The starting design is a 66-residue minibinder with two helices and a long C-terminal loop, set against a tRNA nuclease CdiA C-terminal domain-containing protein from Niastella. The target sequence may be just one domain of that protein.

Target: MDYNVKIIPSKTGDYVRVYLTLSGGHIDLHPLHGKDELEENMEACVILADHGFTIEMLPLLHAEEVELRKKFLADVFCNKNPDVRINGQLIGDIKTPDKDLPISKPTISRLILSAAKQKADIAILNLCGRDYSFQEIKRGIVGALQPDRNRSILLVWVITKSGNLFTISREMIFTDSIYERLIHL

Starting design: SKKELKKARKEFLEELLDLYREVYIARKKGDKKKAEKVRKEAEELVAKTARKYGGNPIFRLLVQQN

Structure prediction before any mutation:
Amino acid sequence: MDYNVKIIPSKTGDYVRVYLTLSGGHIDLHPLHGKDELEENMEACVILADHGFTIEMLPLLHAEEVELRKKFLADVFCNKNPDVRINGQLIGDIKTPDKDLPISKPTISRLILSAAKQKADIAILNLCGRDYSFQEIKRGIVGALQPDRNRSILLVWVITKSGNLFTISREMIFTDSIYERLIHL
Amino acid sequence: SKKELKKARKEFLEELLDLYREVYIARKKGDKKKAEKVRKEAEELVAKTARKYGGNPIFRLLVQQN
């Protein structure tokens, strides 16, 4: 089978467009994106782009690189390095739990806390290919989004076992609809 | 095997990133000839990878969907 594999320069000239869907979702990769996390982050970003989102994979910059941080991370706290910017507006942090770690309520809680420590707007939980119960996911998310917790986090995005995307807002944790959304994970 | 394919994908992505870092550094220094040379090396790496793995879902990342 012949796929067209193309690299399309981003319009800024500093990012490289590495993935583009027919619906317009795409991934722009900064050459200074963290190397150790690249494969894990790319896996998640492909799923997001397939759902129509535009993703910038952000550079990993020391706090001392003030000029580069002003250029690429002006919307990020000076000592934080979240993973992505979504649709040019929201800061996301991608959490891919260790494959040997069971997916439990405490695990979900730690992942969301970790994203909040980066002051992300979105905690993106990549659970693709993992076994879990929806009740553990629900308990972890509901607990992490209580009003006094993880205040930067507006949204939790869950990439499910099957590779689907579920988006949960902080407001949804108080509705019956969160139960219906999570039962299908 | 699926494990071997994922390892190959990881190595491809790391190699690709290294080439684009070289392009970035060369452009920052104003060395347009080196930047273009390395950019073409990155394109060659992508094309070679597509020829070798291009029907494989594990390498779907760099394939435009029709």

The binder's first helix runs along a target helix and the loop before it. Binder L13 and L17 rest against target L38, while binder R9 and D18 form salt bridges with target E39 and K35. Further along, binder Y20, R21 and Y24 gather around target P31. The second helix touches target V5 and I7, and the binder's tail lies across the target's strands, with L61 against target Y19, M42 and V46.

All structures and outcomes here are computed, and none reflects a measured affinity. Each round makes one or more swaps in the binder and compares the result with the running best.

## Round 1: Y24

The Y24→S variant probably binds less strongly than the start. The tyrosine ring lies against target P31 and L32, and with serine the design has no dependable placement on the target. A small hydroxyl side chain likely cannot cover that nonpolar surface as a ring does.

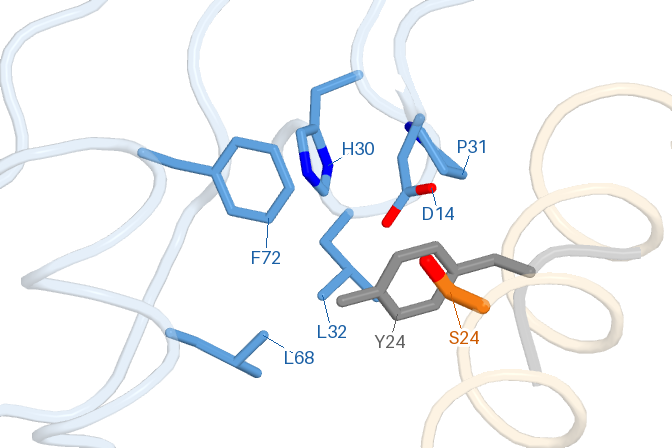
Binder Y24→S near target H30, P31 and L32, with the old side chain in gray, the new one in orange and target residues in blue. These views use one predicted model apiece and draw its polar contacts as dashes; the discussion ignores those that don't recur across predictions.

## Round 2: R9 and L16

R9→E/L16→I, when placed in the running best, shifts predicted binding unfavorably. R9 forms a salt bridge with target E39, whereas L16 has no consistent contact. The variant's position is uncertain. Putting an acid opposite an acid is the obvious suspect, though isoleucine also suits a helix less well than leucine, and the two effects cannot be separated.

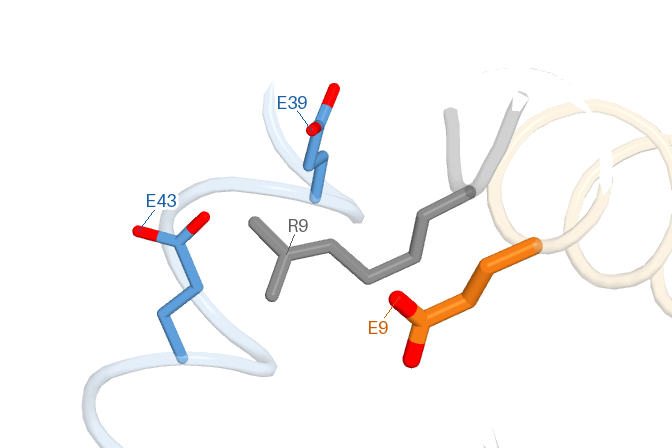
Binder R9→E beside target E39 and E43.

## Round 3: L17 and Q65

For L17→V/Q65→R, the computed verdict is a loss. L17 nestles among target L29, P31, K35 and L38, while Q65 only grazes target L20 and L22. No reliable arrangement emerges for the variant. Valine may be too short to fill the leucine's space, but the new charge on the tail could also contribute.

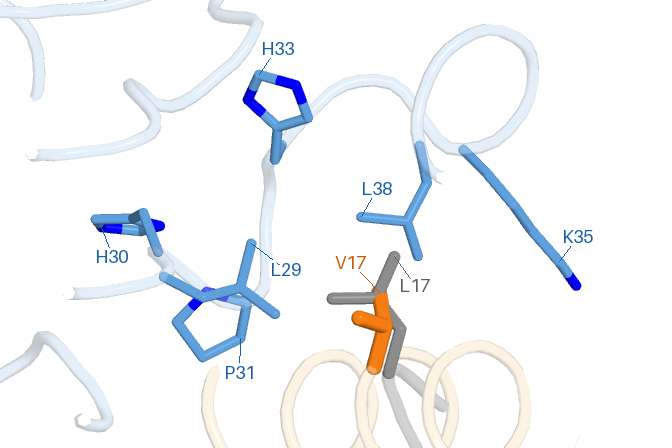
Binder L17→V among target L29, P31, K35 and L38.

## Round 4: L17

With the running best as the baseline, L17→H keeps predicted affinity about level. Histidine retains the contacts with target L29, P31 and L38 and adds a hydrogen bond to the P31 backbone. It gives up target K35, as does binder E14, and binder Y20 loses touch with P31.

These changes may roughly cancel, which suggests that the site accepts some polarity in a side chain large enough to fill it. The starting design remains the running best.

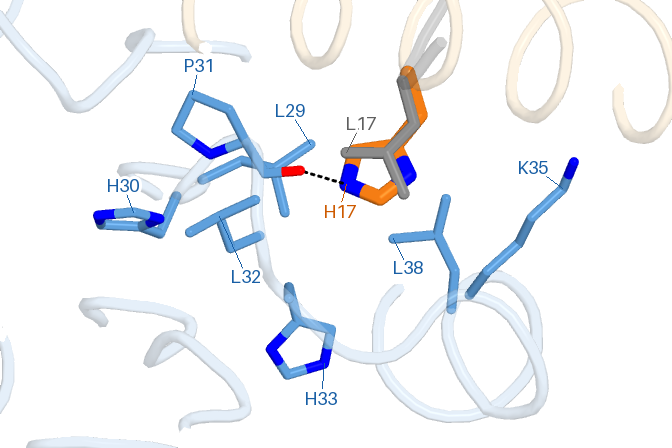
Binder L17→H among target L29, P31, K35 and L38.

## Round 5: R21

With R21→H applied, binding is expected to be reduced. The arginine hydrogen-bonds to the backbone of target P31 and H33 and leans on P31 and L32. With histidine, the binder has no well-defined seat. The shorter, stiffer side chain probably cannot deliver hydrogen-bond donors to the same part of the loop.

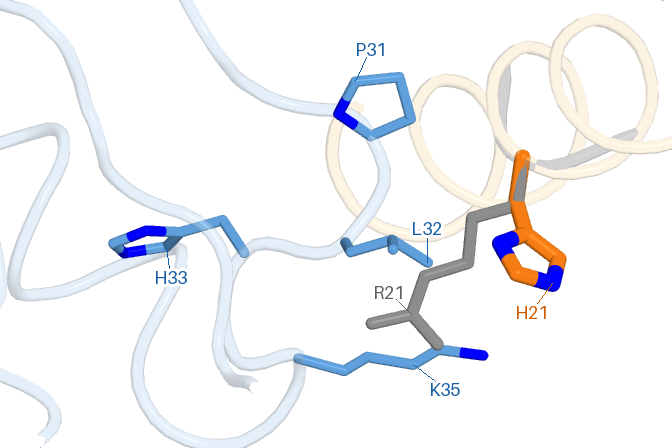
Binder R21→H next to target P31, L32 and H33.

## Round 6: E14 and Y20

The E14→F/Y20→R variant is predicted to bind less strongly. E14 lies against target K35, and Y20 covers target I7, V16 and P31. How the variant sits is unclear. It removes an acid beside a lysine and puts a charge on a hydrophobic patch, so either swap could be responsible.

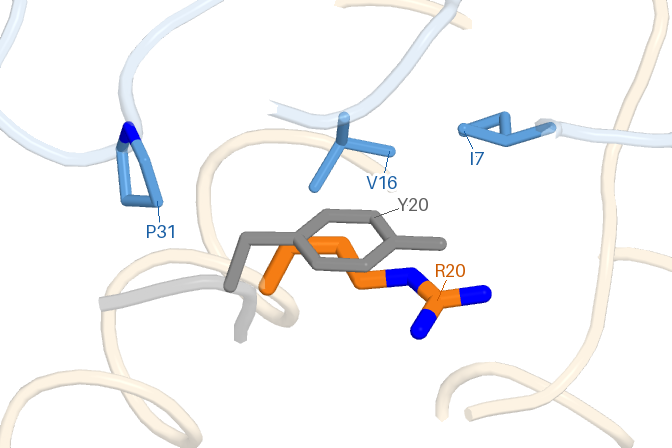
Binder Y20→R facing target I7, V16 and P31.

## Round 7: L13 and Q65

Placed in the running best, L13→I/Q65→N moves modelled binding in the unfavorable direction. L13 fits against target L38 and E39, and Q65 makes only glancing contact. The variant cannot be positioned with confidence. Isoleucine branches closer to the backbone than leucine and may fit poorly here, although the asparagine cannot be cleared of blame.

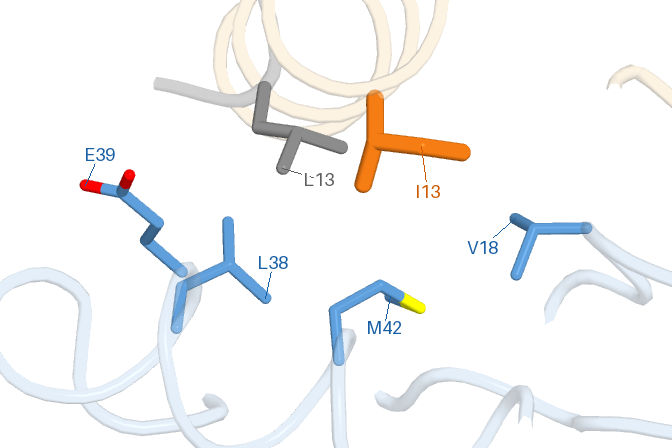
Binder L13→I near target V18, L38, E39 and M42.

## Round 8: R51

R51→E is scored as a predicted gain. Neither side chain at this second-helix position holds a contact with the target, and binder A50 loses its contact with target V5. The contacts do not explain the improvement, though an effect on the binder's overall charge or its own fold is possible. R51→E is carried forward into the running best.

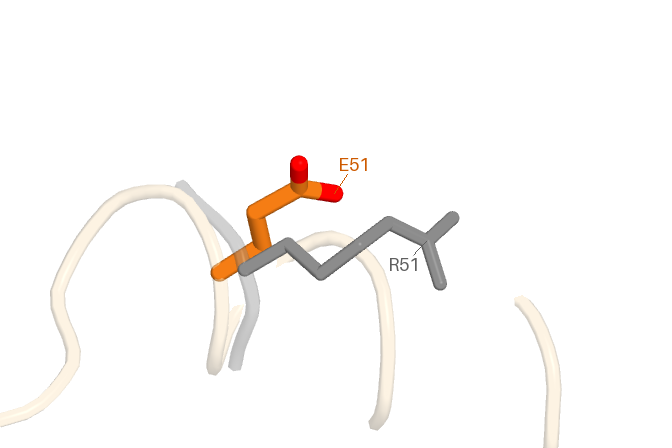
Binder R51→E, with no target residue close enough to be drawn.

## Round 9: L61

Relative to the new running best, L61→E lowers computed affinity. The leucine sits on target Y19 and M42, and the glutamate variant finds no convincing placement. Burying a carboxylate against an aromatic ring and a methionine would mean shedding water with little in return, a likely reason for the loss.

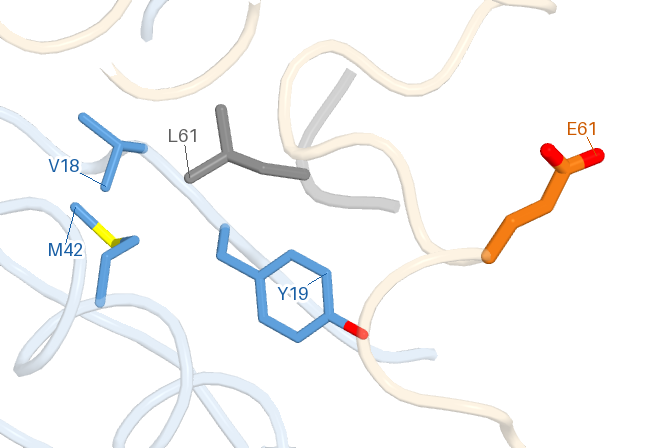
Binder L61→E near target V18, Y19 and M42, with the variant laid onto the earlier design's pose.

## Round 10: E43

With E43→W applied to the binder, binding is presumably much reduced. This second-helix glutamate has no lasting contact with the target, yet with tryptophan the whole arrangement becomes uncertain. No lost contact accounts for that. The bulky ring might crowd the interface or disturb the binder itself.

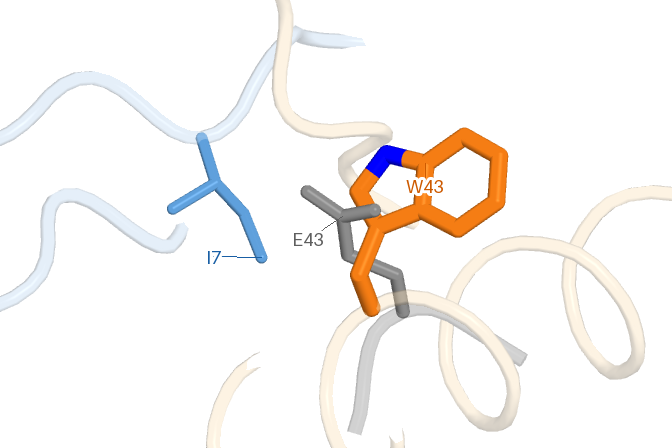
Binder E43→W near target I7.

## Round 11: R21 and V46

The R21→S/V46→N variant probably binds far less strongly. R21 supplies the hydrogen bonds to the backbone of target P31 and H33, and binder V46 touches target V5. The variant has no trustworthy pose. Serine is likely too short to reach the loop, and asparagine makes a hydrophobic helix position polar, so both may play a part.

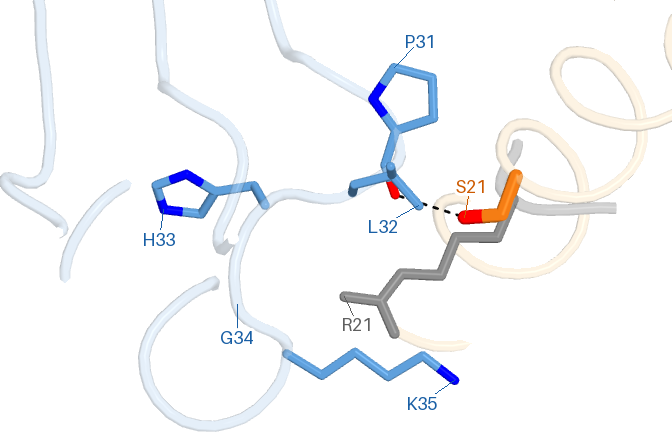
Binder R21→S beside target P31, L32, H33 and G34.

## Round 12: R21

R21→D, when placed in the running best, shifts predicted binding sharply for the worse. The arginine's bonds to target P31 and H33 have no clear replacement, as the binder's placement is unresolved. Aspartate is short and accepts hydrogen bonds, making it a poor partner for the backbone carbonyls that arginine presumably engages.

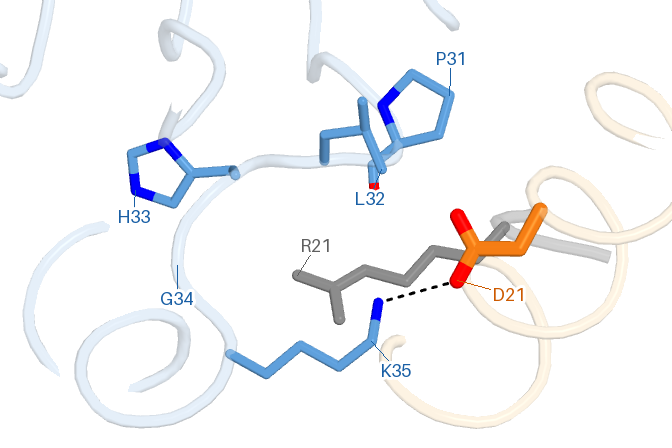
Binder R21→D beside target P31, L32, H33 and G34.

## Round 13: L13

The computed verdict on L13→K is a large loss. In the running best, L13 is tucked against target L38, E39 and M42, and the lysine variant fails to settle into a definite position. The nearby glutamate might seem to invite a positive charge, but this spot appears to need hydrophobic bulk against the leucine and methionine.

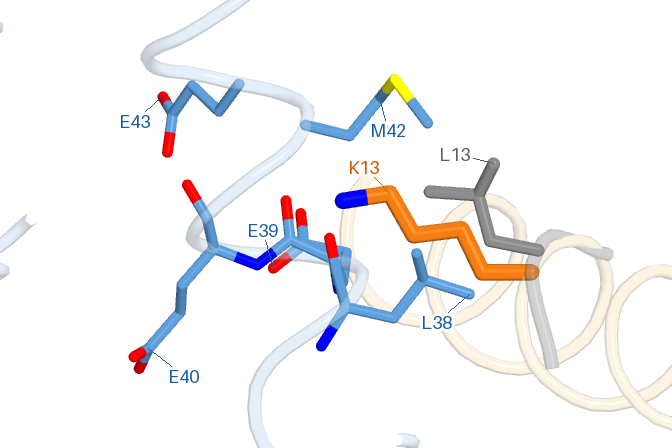
Binder L13→K near target L38, E39 and M42, with the variant laid onto the earlier design's pose.

## Round 14: Q65

Against the running best, Q65→Y raises predicted affinity by a wide margin. The glutamine only brushes target N4, whereas the tyrosine rests on target V16. The binder also shifts: its Y20 picks up target V18 and L29, and its P57 meets target Y19, while its L17 loses target L29.

An aromatic ring may give the tail a hydrophobic foothold on the strand, though the benefit could be spread across the rearranged interface. Q65→Y joins R51→E in the running best.

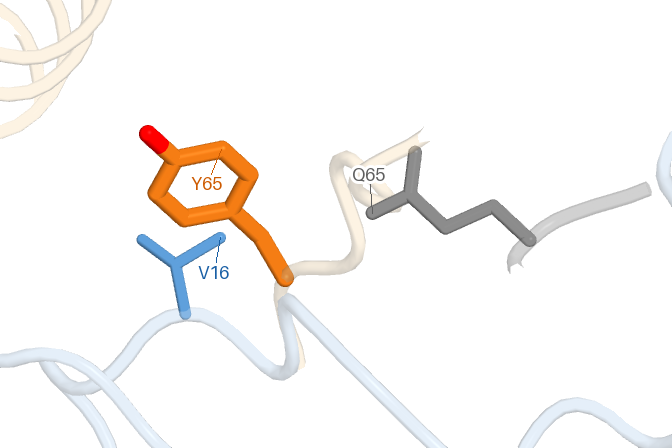
Binder Q65→Y at target V16, with the old binder laid onto the new pose.

## Round 15: R21

With R21→L applied, binding is expected to fall steeply. In the shifted pose, R21 still bonds to the backbone of target P31 and H33, and the leucine variant cannot be placed reliably. Leucine could offer nonpolar contact to the proline, but its side chain makes no hydrogen bonds. Together with the histidine and aspartate results, this suggests that the position needs both reach and donors.

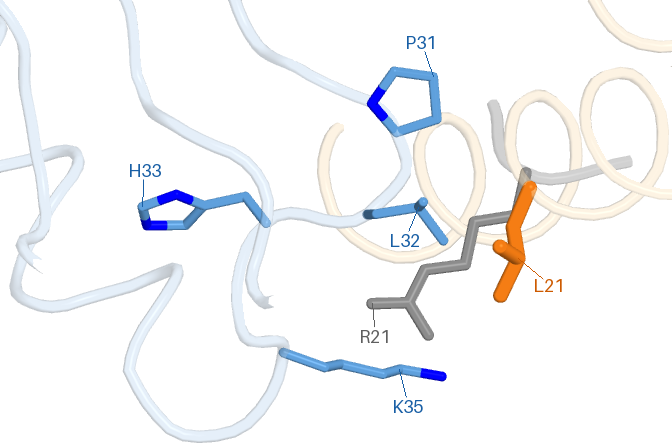
Binder R21→L next to target P31, L32 and H33.

## Round 16: K10 and Q64

The K10→H/Q64→A variant likely binds far less strongly. K10 lies against target E39. Q64 now touches target I7 and R17 and shares a backbone hydrogen bond with R17. The variant's pose is in doubt. Alanine could keep that backbone bond but offers little side-chain contact, and histidine largely gives up the positive charge near E39. Either could matter.

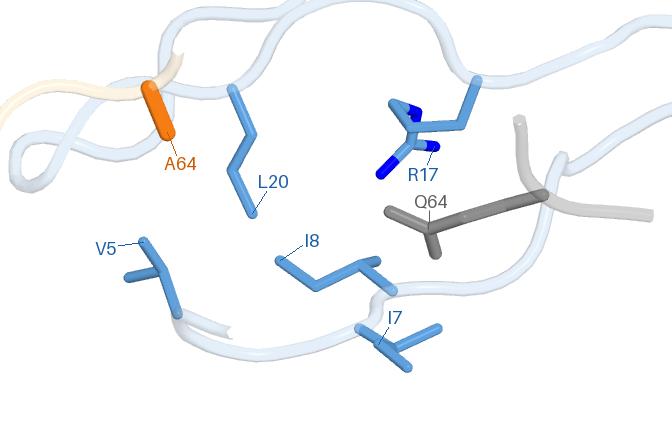
Binder Q64→A near target I7 and R17, with the variant laid onto the earlier design's pose.

## Round 17: Y24

Introduced into the running best, Y24→Q causes a large unfavorable shift in modelled binding. The tyrosine spans target D14, H30, P31 and L32, while glutamine keeps only D14 and P31. Elsewhere, binder L17 and R21 gain contact with target L29 and L32, but R21 also comes close to the like charge of target K35. Binder E14 loses K35, and binder P57 loses target Y19.

As with serine, the simplest reading is that this loop favors a broad ring over a smaller polar side chain.

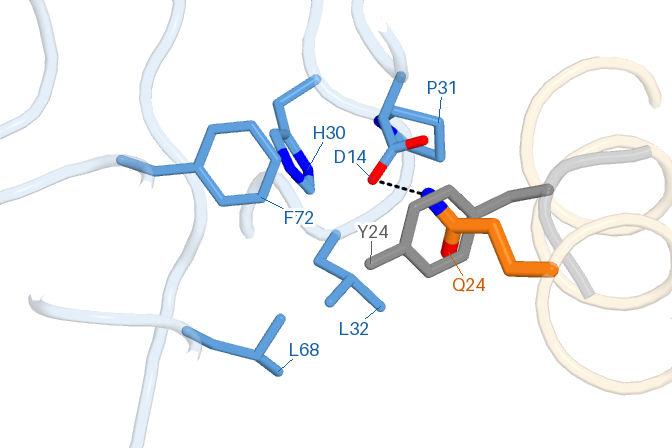
Binder Y24→Q near target D14, H30, P31 and L32.

## Round 18: Y20 and N66

Y20→L/N66→D is scored as a large predicted gain. Y20 touches target V16, V18, L29 and P31, but leucine keeps only V16, and binder L17 regains target L29. At the end of the tail, N66 skims target P9 and G13, while aspartate holds no regular contact.

A smaller hydrophobic side chain may let the helix settle more comfortably, or the added negative charge may help. Neither swap is tested alone, so the credit cannot be assigned. Both are kept.

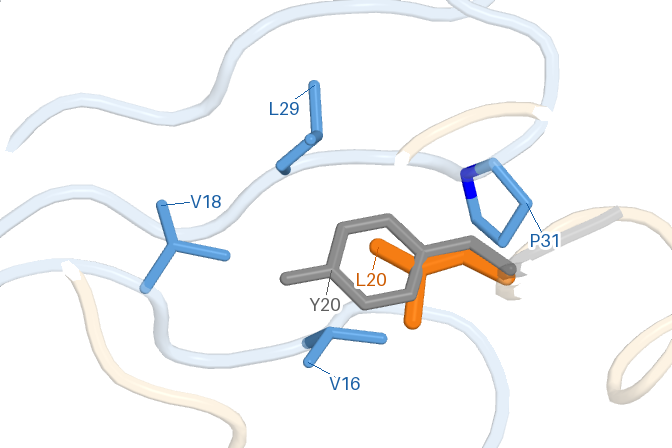
Binder Y20→L facing target V16, V18, L29 and P31.

## What this target wants

The best design overall carries Y20→L/R51→E/Q65→Y/N66→D. It is predicted to bind far better than the start, and its interface is modelled with confidence.

Final design: SKKELKKARKEFLEELLDLLREVYIARKKGDKKKAEKVRKEAEELVAKTAEKYGGNPIFRLLVQYD

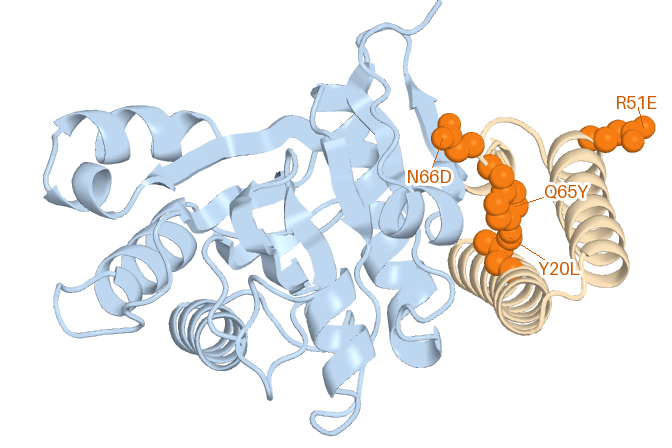
The whole final complex, with the target in pale blue, the binder in pale orange and the side chains that differ from the start as orange spheres.

The predictions favor a first helix with a hydrophobic center. Binder L13 sits against target L38 and M42, and binder L17 against target L29, P31 and L38, where histidine is also tolerated. Complementary charges flank them: binder K6 and R9 pair with target E39, R9 also reaches target E43, and binder D18 pairs with target K35. No single swap isolates the value of those salt bridges.

At the target loop from H30 to H33, the predictions favor arginine at binder position 21 to bond with the backbone, and tyrosine at 24 to cover the surface. In the tail, they favor leucine at 61 against target V18, Y19 and M42, and tyrosine at 65 on target V16. Between those two, binder L62 and Q64 form backbone hydrogen bonds with the target strand.

Away from direct contact, glutamate is preferred to arginine at binder position 51, and leucine at 20 with aspartate at 66 is favored as a pair. The predictions argue against lysine at 13, glutamate at 61, tryptophan at 43, small polar side chains at 24 and every tested replacement of R21.